Designing a helical minibinder against a DUF4269 domain

The site on this DUF4269 domain-containing protein from Bacteroidota posed a problem of mixed chemistry. Nonpolar side chains lay among histidines, charged groups and exposed backbone, so a binder had to cover greasy surface without stranding polar atoms. All structures and outcomes here reflect a computer model's picture of the interface, with nothing measured in a laboratory.

Target sequence: MVNESDVASLICAKLASFGAVQVGSFPIAVNVKGSDIDIICTFTNQSSFIGQLETLFAGYHGFYLNTKSIRGENCVVCRFVTESIPVEVFGQTTPIHQQYAWQHLQVEHRLLTLGGVNFRNLVMSFRDRGMKTEQAFAHALHLTGDPYEDLLAMFNEPDHSLKQMIAEI

Starting binder: NEKLKELEEKFEELAEEKKKLQEELNELIKKMKEAKDDEEKQKELEKALHAVMQKMNQNISEMSVVEKKMIEEEKKLQ

In silico complex, binder last:
Amino acid sequence: MVNESDVASLICAKLASFGAVQVGSFPIAVNVKGSDIDIICTFTNQSSFIGQLETLFAGYHGFYLNTKSIRGENCVVCRFVTESIPVEVFGQTTPIHQQYAWQHLQVEHRLLTLGGVNFRNLVMSFRDRGMKTEQAFAHALHLTGDPYEDLLAMFNEPDHSLKQMIAEI
Amino acid sequence: NEKLKELEEKFEELAEEKKKLQEELNELIKKMKEAKDDEEKQKELEKALHAVMQKMNQNISEMSVVEKKMIEEEKKLQ
């Protein structure tokens, strides 16, 4: 039986030259039924990256590839299904450690670690009600702005500040 | 409870490993800034950076598994 971790590892290995790393809900175990495997990449040449994605994944069910310009940066979104698990690969020229998805993963993991089981259960209660990951964390913390931006602002905050925010719930 | 104690020890080991990996990551980022004009050094450091980030992802996944097991063991004690 193939699990999501094995699928994600295989995909990351195929995209290793692009710095592939898994992000999103699965690594921190806040996934729900139907959650995507989310993988981020960095590339220097968009056409070469797109060509590699097509070579590797165009034969998969539901293969989708699109390009976007976000804040002047070329981004590539690729989706497909394997082993009945939806996969999203997102690439941009930004180094992996500076990509928002990496930073969200780090903040979210730190919050779960500092908040313990009670905070995890609170986040999961919102996930189970259909909130996206960042929305669930922001809602658990009583944040009222844009969840995506609110969580990013915490990336450089020290642990004691995050602990204080959790304690004020 | 012996099983819960073992899980707590494993979680602490993984948390310490994460601290070390974070220090490695920060040092690699610093070296990349210092070597920004050296294309071959940048490629070398970038590969090392990605390797550390993969280890951090594995560490995060393991910590999450252990945490969920600890939650299950605490329920058995209720």

The 78-residue binder met the target with two helices, mainly the second. Each candidate was compared with the working design, the best so far, which was initially the starting binder. Replaced residues always belong to the binder, and the partners they touch to the target.

1. The first candidate was F11M+L49Q+M56Y+E67L. Phe11 had rested on Thr113, Leu49 on His97 and Met56 on Trp102, while Glu67 formed a salt bridge with Arg120. The predicted effect was strongly negative, and no reliable pose emerged. Leucine cannot pair with arginine's charge, but the three disturbed packing contacts may have mattered as much.

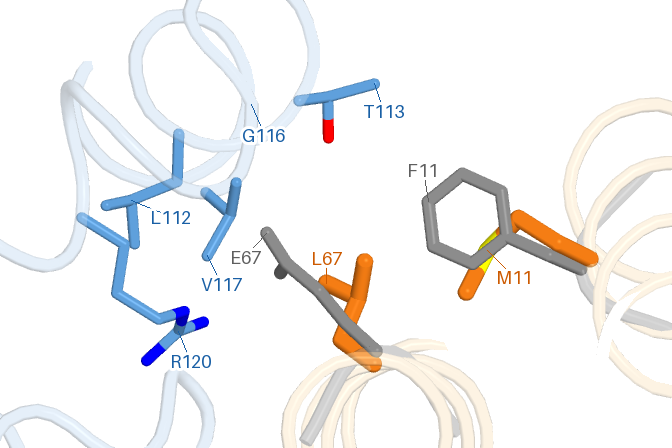
E67L and F11M laid onto the earlier pose near Thr113 and Arg120, with old side chains gray, new ones orange and target residues blue. Only one of the repeated predictions is pictured each time, with dashes for its possible hydrogen bonds; a bond that most other predictions lack is treated as absent in the text.

2. In L25V+M53R+E67Q, Leu25 had grazed Trp102, Met53 had packed against Ile96, His97 and Trp102, and Glu67 had paired with Arg120. Binding was predicted to weaken greatly, leaving the binder's placement uncertain. One plausible cause was arginine at 53, which would bring a charge into a largely nonpolar patch.

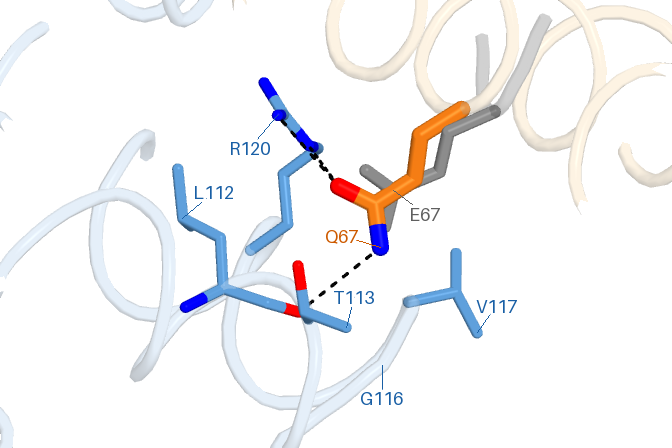
E67Q beside the target's Leu112, Val117 and Arg120.

3. H50N+I60S+S61I+I71L altered the second helix, where His50 had touched Gly19, Ile60 had covered Pro27 and His109, Ser61 had brushed Pro27, and Ile71 had met Val117. The set was predicted to destabilize the complex severely, and no dependable arrangement was found. Small, polar serine probably could not supply isoleucine's packing at 60, although its share of the loss was unknown.

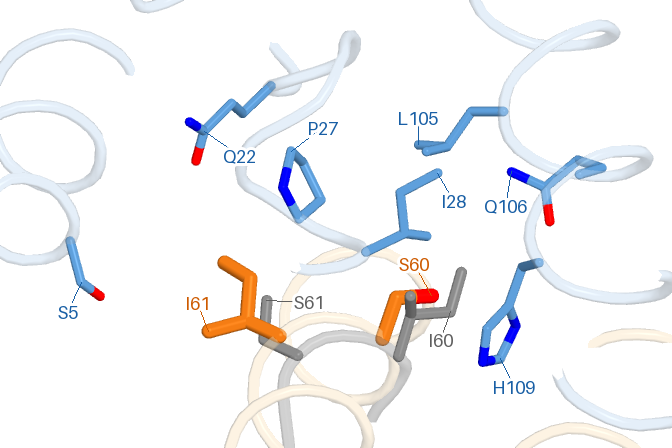
I60S and S61I near the target's Pro27, Ile28 and His109.

4. Next came I29F+I60F+I71Q, replacing the isoleucines on His97, on Pro27 and His109, and on Val117, respectively. These replacements were predicted to be very harmful, and the pose became unreliable. Phenylalanine is nonpolar but larger and flatter than isoleucine, so shape may have mattered, as may the polar amide introduced at 71.

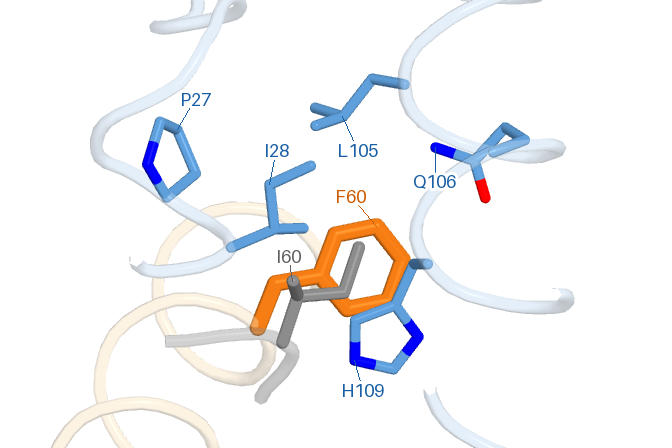
I60F among the target's Pro27, Ile28, Leu105 and His109.

5. F11K+I60K+I71Q put polar side chains where Phe11 had met Thr113, Ile60 had met Pro27 and His109, and Ile71 had met Val117. A large weakening of binding was predicted, with no trustworthy pose. Burying charges and amides without partners costs their hydration, a possible penalty at all three positions.

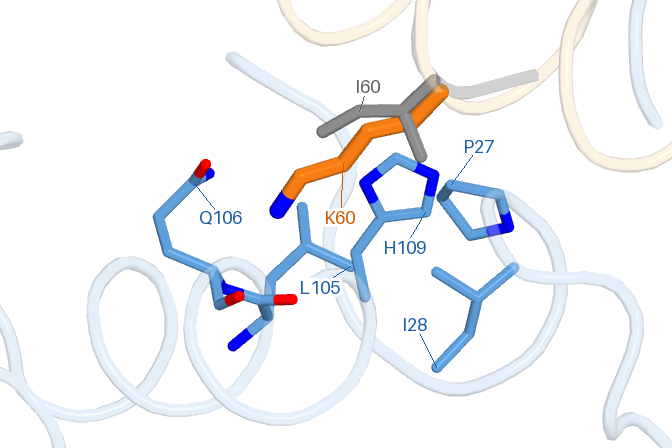
I60K laid onto the earlier pose, near the target's Pro27, Leu105 and His109.

6. Before K18P+S64D+E67A, Lys18 had packed on and hydrogen-bonded to His109, Ser64 had touched Ile28 and bonded to the Pro27 backbone, and Glu67 had paired with Arg120. The predicted effect was sharply negative, and the binder could not be placed with confidence. Each replacement was suspect: proline disrupts helices, aspartate cannot donate a hydrogen bond to a backbone carbonyl, and alanine forms no salt bridge.

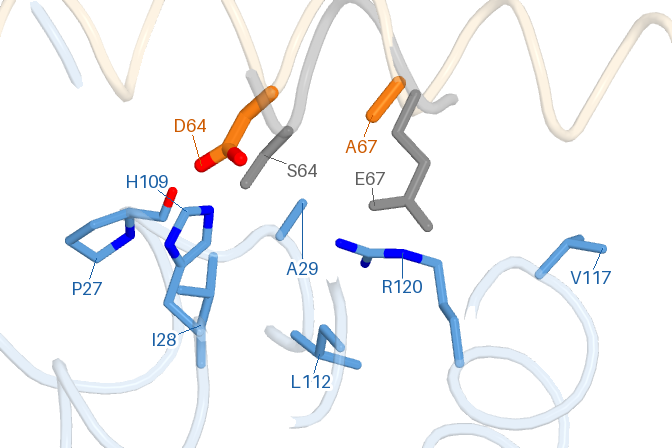
S64D and E67A laid onto the earlier pose, near the target's Pro27, Ile28 and Arg120.

7. I60V+M63Q+I71Q changed Ile60 on Pro27 and His109, Met63 on His109, and Ile71 on Val117. The candidate was predicted to destabilize the complex substantially. The pose shifted, and none of the new residues held a stable contact. The binder's Phe11 left Thr113, while its Asn57 gained Trp102. Reduced nonpolar surface along the second helix probably let it slip.

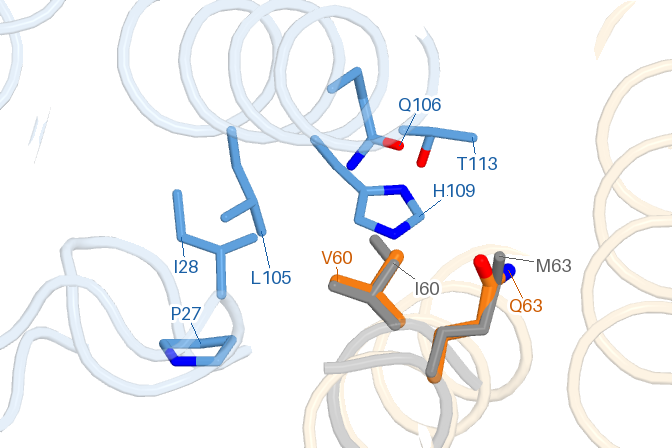
I60V and M63Q near the target's Pro27, His109 and Thr113.

8. In L49V+H50Y+E67D, the old contacts were Leu49 with His97, His50 with Gly19, and Glu67 with Arg120. The set was predicted to be harmless but no improvement, so it was not kept. Val49 only skimmed His97, whereas Tyr50 spread over Gly19, Ala20 and Val21 and hydrogen-bonded to the Ala20 backbone. Asp67 retained the salt bridge, and the binder's Ile71 also reached Arg120. Gains and losses may have cancelled.

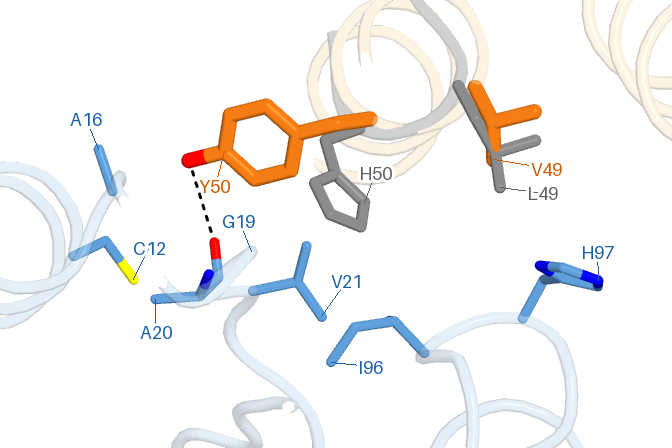
H50Y and L49V near the target's Gly19, Ala20, Val21 and His97.

9. K18R+L25I+M53K replaced Lys18 on His109, Leu25 at the edge of Trp102, and Met53 on Ile96, His97 and Trp102. Much weaker binding was predicted, without a credible pose. As in candidate 2, a positive charge at 53 may have been responsible. However, both candidates also placed a beta-branched residue, less favorable in helices, at 25.

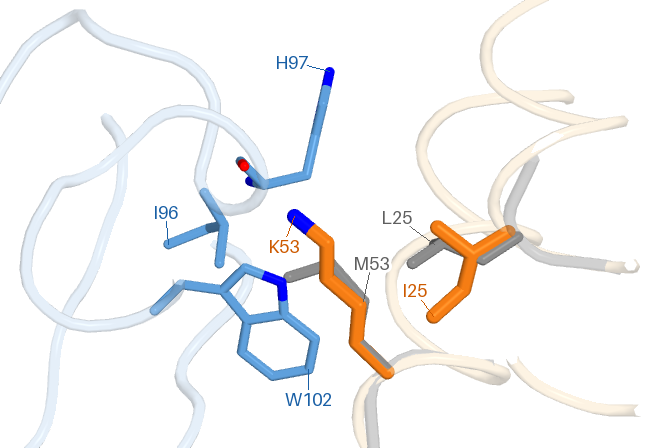
M53K and L25I laid onto the earlier pose, beside the target's Ile96, His97 and Trp102.

10. K18F+L49I+M53A+S61R revisited Lys18 on His109, Leu49 on His97, Met53 on Ile96, His97 and Trp102, and Ser61 at the edge of Pro27. It was predicted to strengthen binding and became the working design. Phe18 packed on His109, Ile49 on His97, and Ala53 on Trp102 alone. Arg61 lay against Pro27, formed a salt bridge with Glu4 and hydrogen-bonded to the target's Gln22. Elsewhere, the binder's Leu25 and Asn57 engaged Trp102 and its His50 reached Ile96, while its Gln54 lost a backbone bond to Ala20. Arginine's reach and alanine's small size may both have helped, but neither was tested alone.

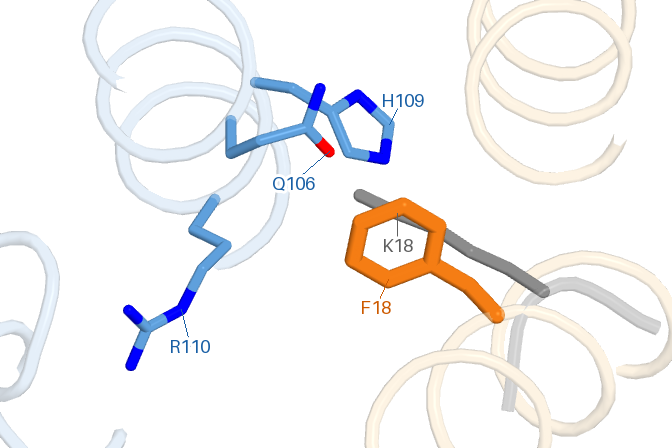
K18F beside the target's Gln106, His109 and Arg110.

11. Q54N+N57V+E67Q was built on that design. Gln54 had only brushed Ala20 and Val21, Asn57 had hydrogen-bonded to Trp102 and the backbone of the target's Gln22, and Glu67 had paired with Arg120. The predicted effect was positive, and this became the working design. Asn54 restored the Ala20 backbone bond, Val57 packed on Pro27, and Gln67 hydrogen-bonded to Arg120 and the Leu112 backbone. The binder's Ile60 and Ser64 gained contacts with Ile28 and its Met70 with Val117, while its Leu25 and Ile49 loosened from Trp102 and His97. The second helix apparently seated better, even without the salt bridge at 67. E67Q's presence here suggested that candidate 2 had suffered from its other replacements.

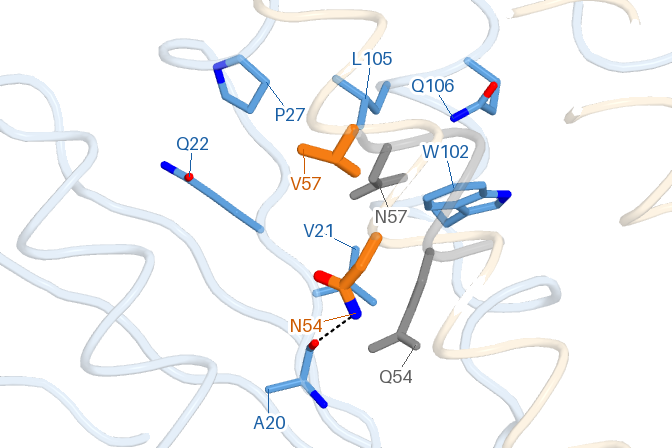
N57V and Q54N near the target's Ala20, Gln22, Pro27 and Trp102.

12. I60S+S64D+I71L followed. Ile60 now covered Pro27, Ile28, Leu105 and His109; Ser64 bonded to the backbone of Pro27 and Ile28; and Ile71 touched Val117, Arg120 and Asn121. The combination was predicted to be severely harmful, and no convincing pose remained. Lost packing at 60 and a carboxylate facing backbone oxygens were likely causes.

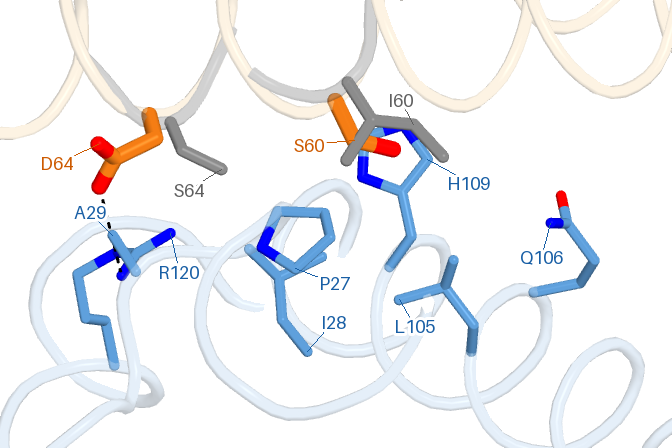
S64D and I60S near the target's Pro27, Ile28 and His109.

13. In F11W+F18A+L25A+R61D, Phe11 had rested on Thr113, Phe18 on His109 and Leu25 lightly on Trp102, while Arg61 had engaged Glu4, Ser5, Gln22 and Pro27. The complex was predicted to be greatly destabilized. Trp11 stayed on Thr113, but neither alanine held a contact, and Asp61 merely grazed Phe26 and Pro27. The binder's Met70 lost Val117, and its Ile71 lost Asn121. Reduced packing and an acid near Glu4 could both have contributed.

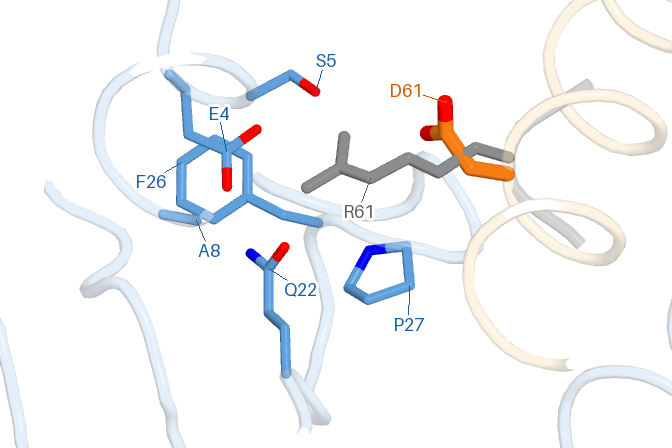
R61D near the target's Glu4, Gln22, Phe26 and Pro27.

14. V57A+I60L+R61E+Q67I changed three residues on Pro27, including Arg61 with its salt bridge to Glu4, along with Gln67, which had bonded to Leu112 and Arg120. Binding was predicted to weaken drastically, and the pose was left unresolved. Glutamate might repel Glu4, isoleucine lacks glutamine's hydrogen bonds, and leucine branches differently from the isoleucine it replaced.

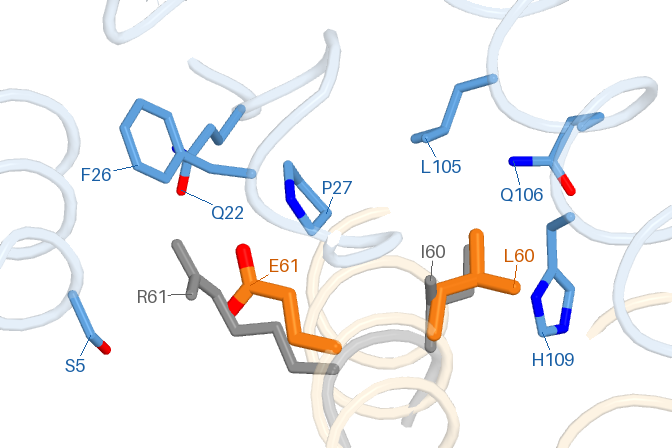
I60L and R61E laid onto the earlier pose, near the target's Gln22, Pro27 and His109.

15. In Q22E+H50Y+R61A+S64A, the binder's own Gln22 had skimmed Gln106, His50 had touched Gly19 and Ile96, Arg61 had paired with Glu4, and Ser64 had bonded to the Pro27 and Ile28 backbone. The predicted effect was about neutral, and the working design stood. Glu22 made no lasting contact, Ala61 only brushed Pro27, and Ala64 just packed on Ile28. Tyr50 added Thr42, and the binder's Val57 gained the target's Gln22 and Trp102. Either the polar contacts at 61 and 64 were dispensable or the new packing compensated.

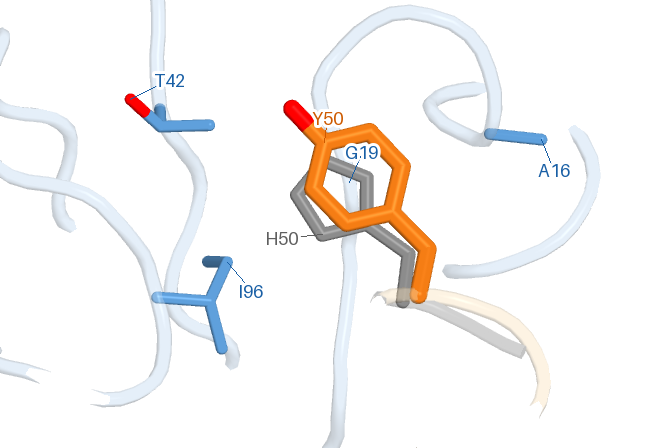
H50Y near the target's Gly19, Thr42 and Ile96.

The best design overall was candidate 11, carrying K18F+L49I+M53A+Q54N+N57V+S61R+E67Q. Its modelled interface was confident, and it was predicted to bind more strongly than the starting binder.

Final binder: NEKLKELEEKFEELAEEFKKLQEELNELIKKMKEAKDDEEKQKELEKAIHAVANKMVQNIREMSVVQKKMIEEEKKLQ

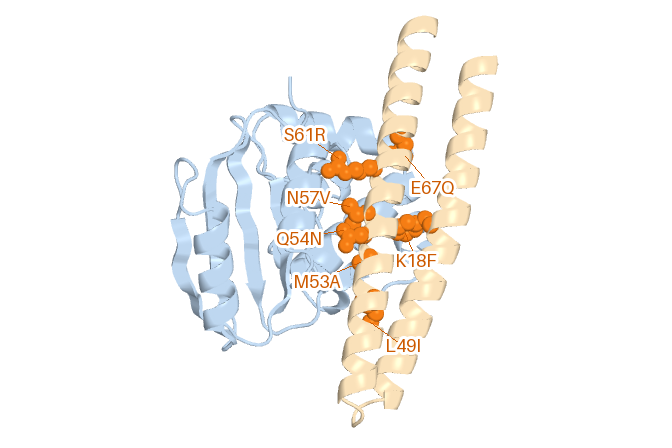
The whole final complex, with the target pale blue, the binder pale orange and side chains that differ from the start as orange spheres.

The predictions favored a nonpolar stripe on the binder: Ile60 over the target's Pro27, Ile28, Leu105 and His109, Val57 on Pro27, Phe18 and Met63 on His109, Phe11 on Thr113, and Met70 and Ile71 on Val117. Every candidate that replaced Ile60 or Ile71 fared far worse, even with similar side chains. Against the target's Trp102, the predictions favored Met56 and an uncharged residue at 53, where alanine sufficed.

Around that stripe, they favored Asn54 for the target's Ala20 backbone and a polar residue at 67 for its Arg120, with glutamine also reaching Leu112. Arg61 and Ser64 suited their partners, though alanines were tolerated, as was tyrosine at 50. They disfavored acids at 61 and 64, positive charge at 53, nonpolar residues at 67 and proline at 18. Because replacements always came in groups, each preference remained an inference.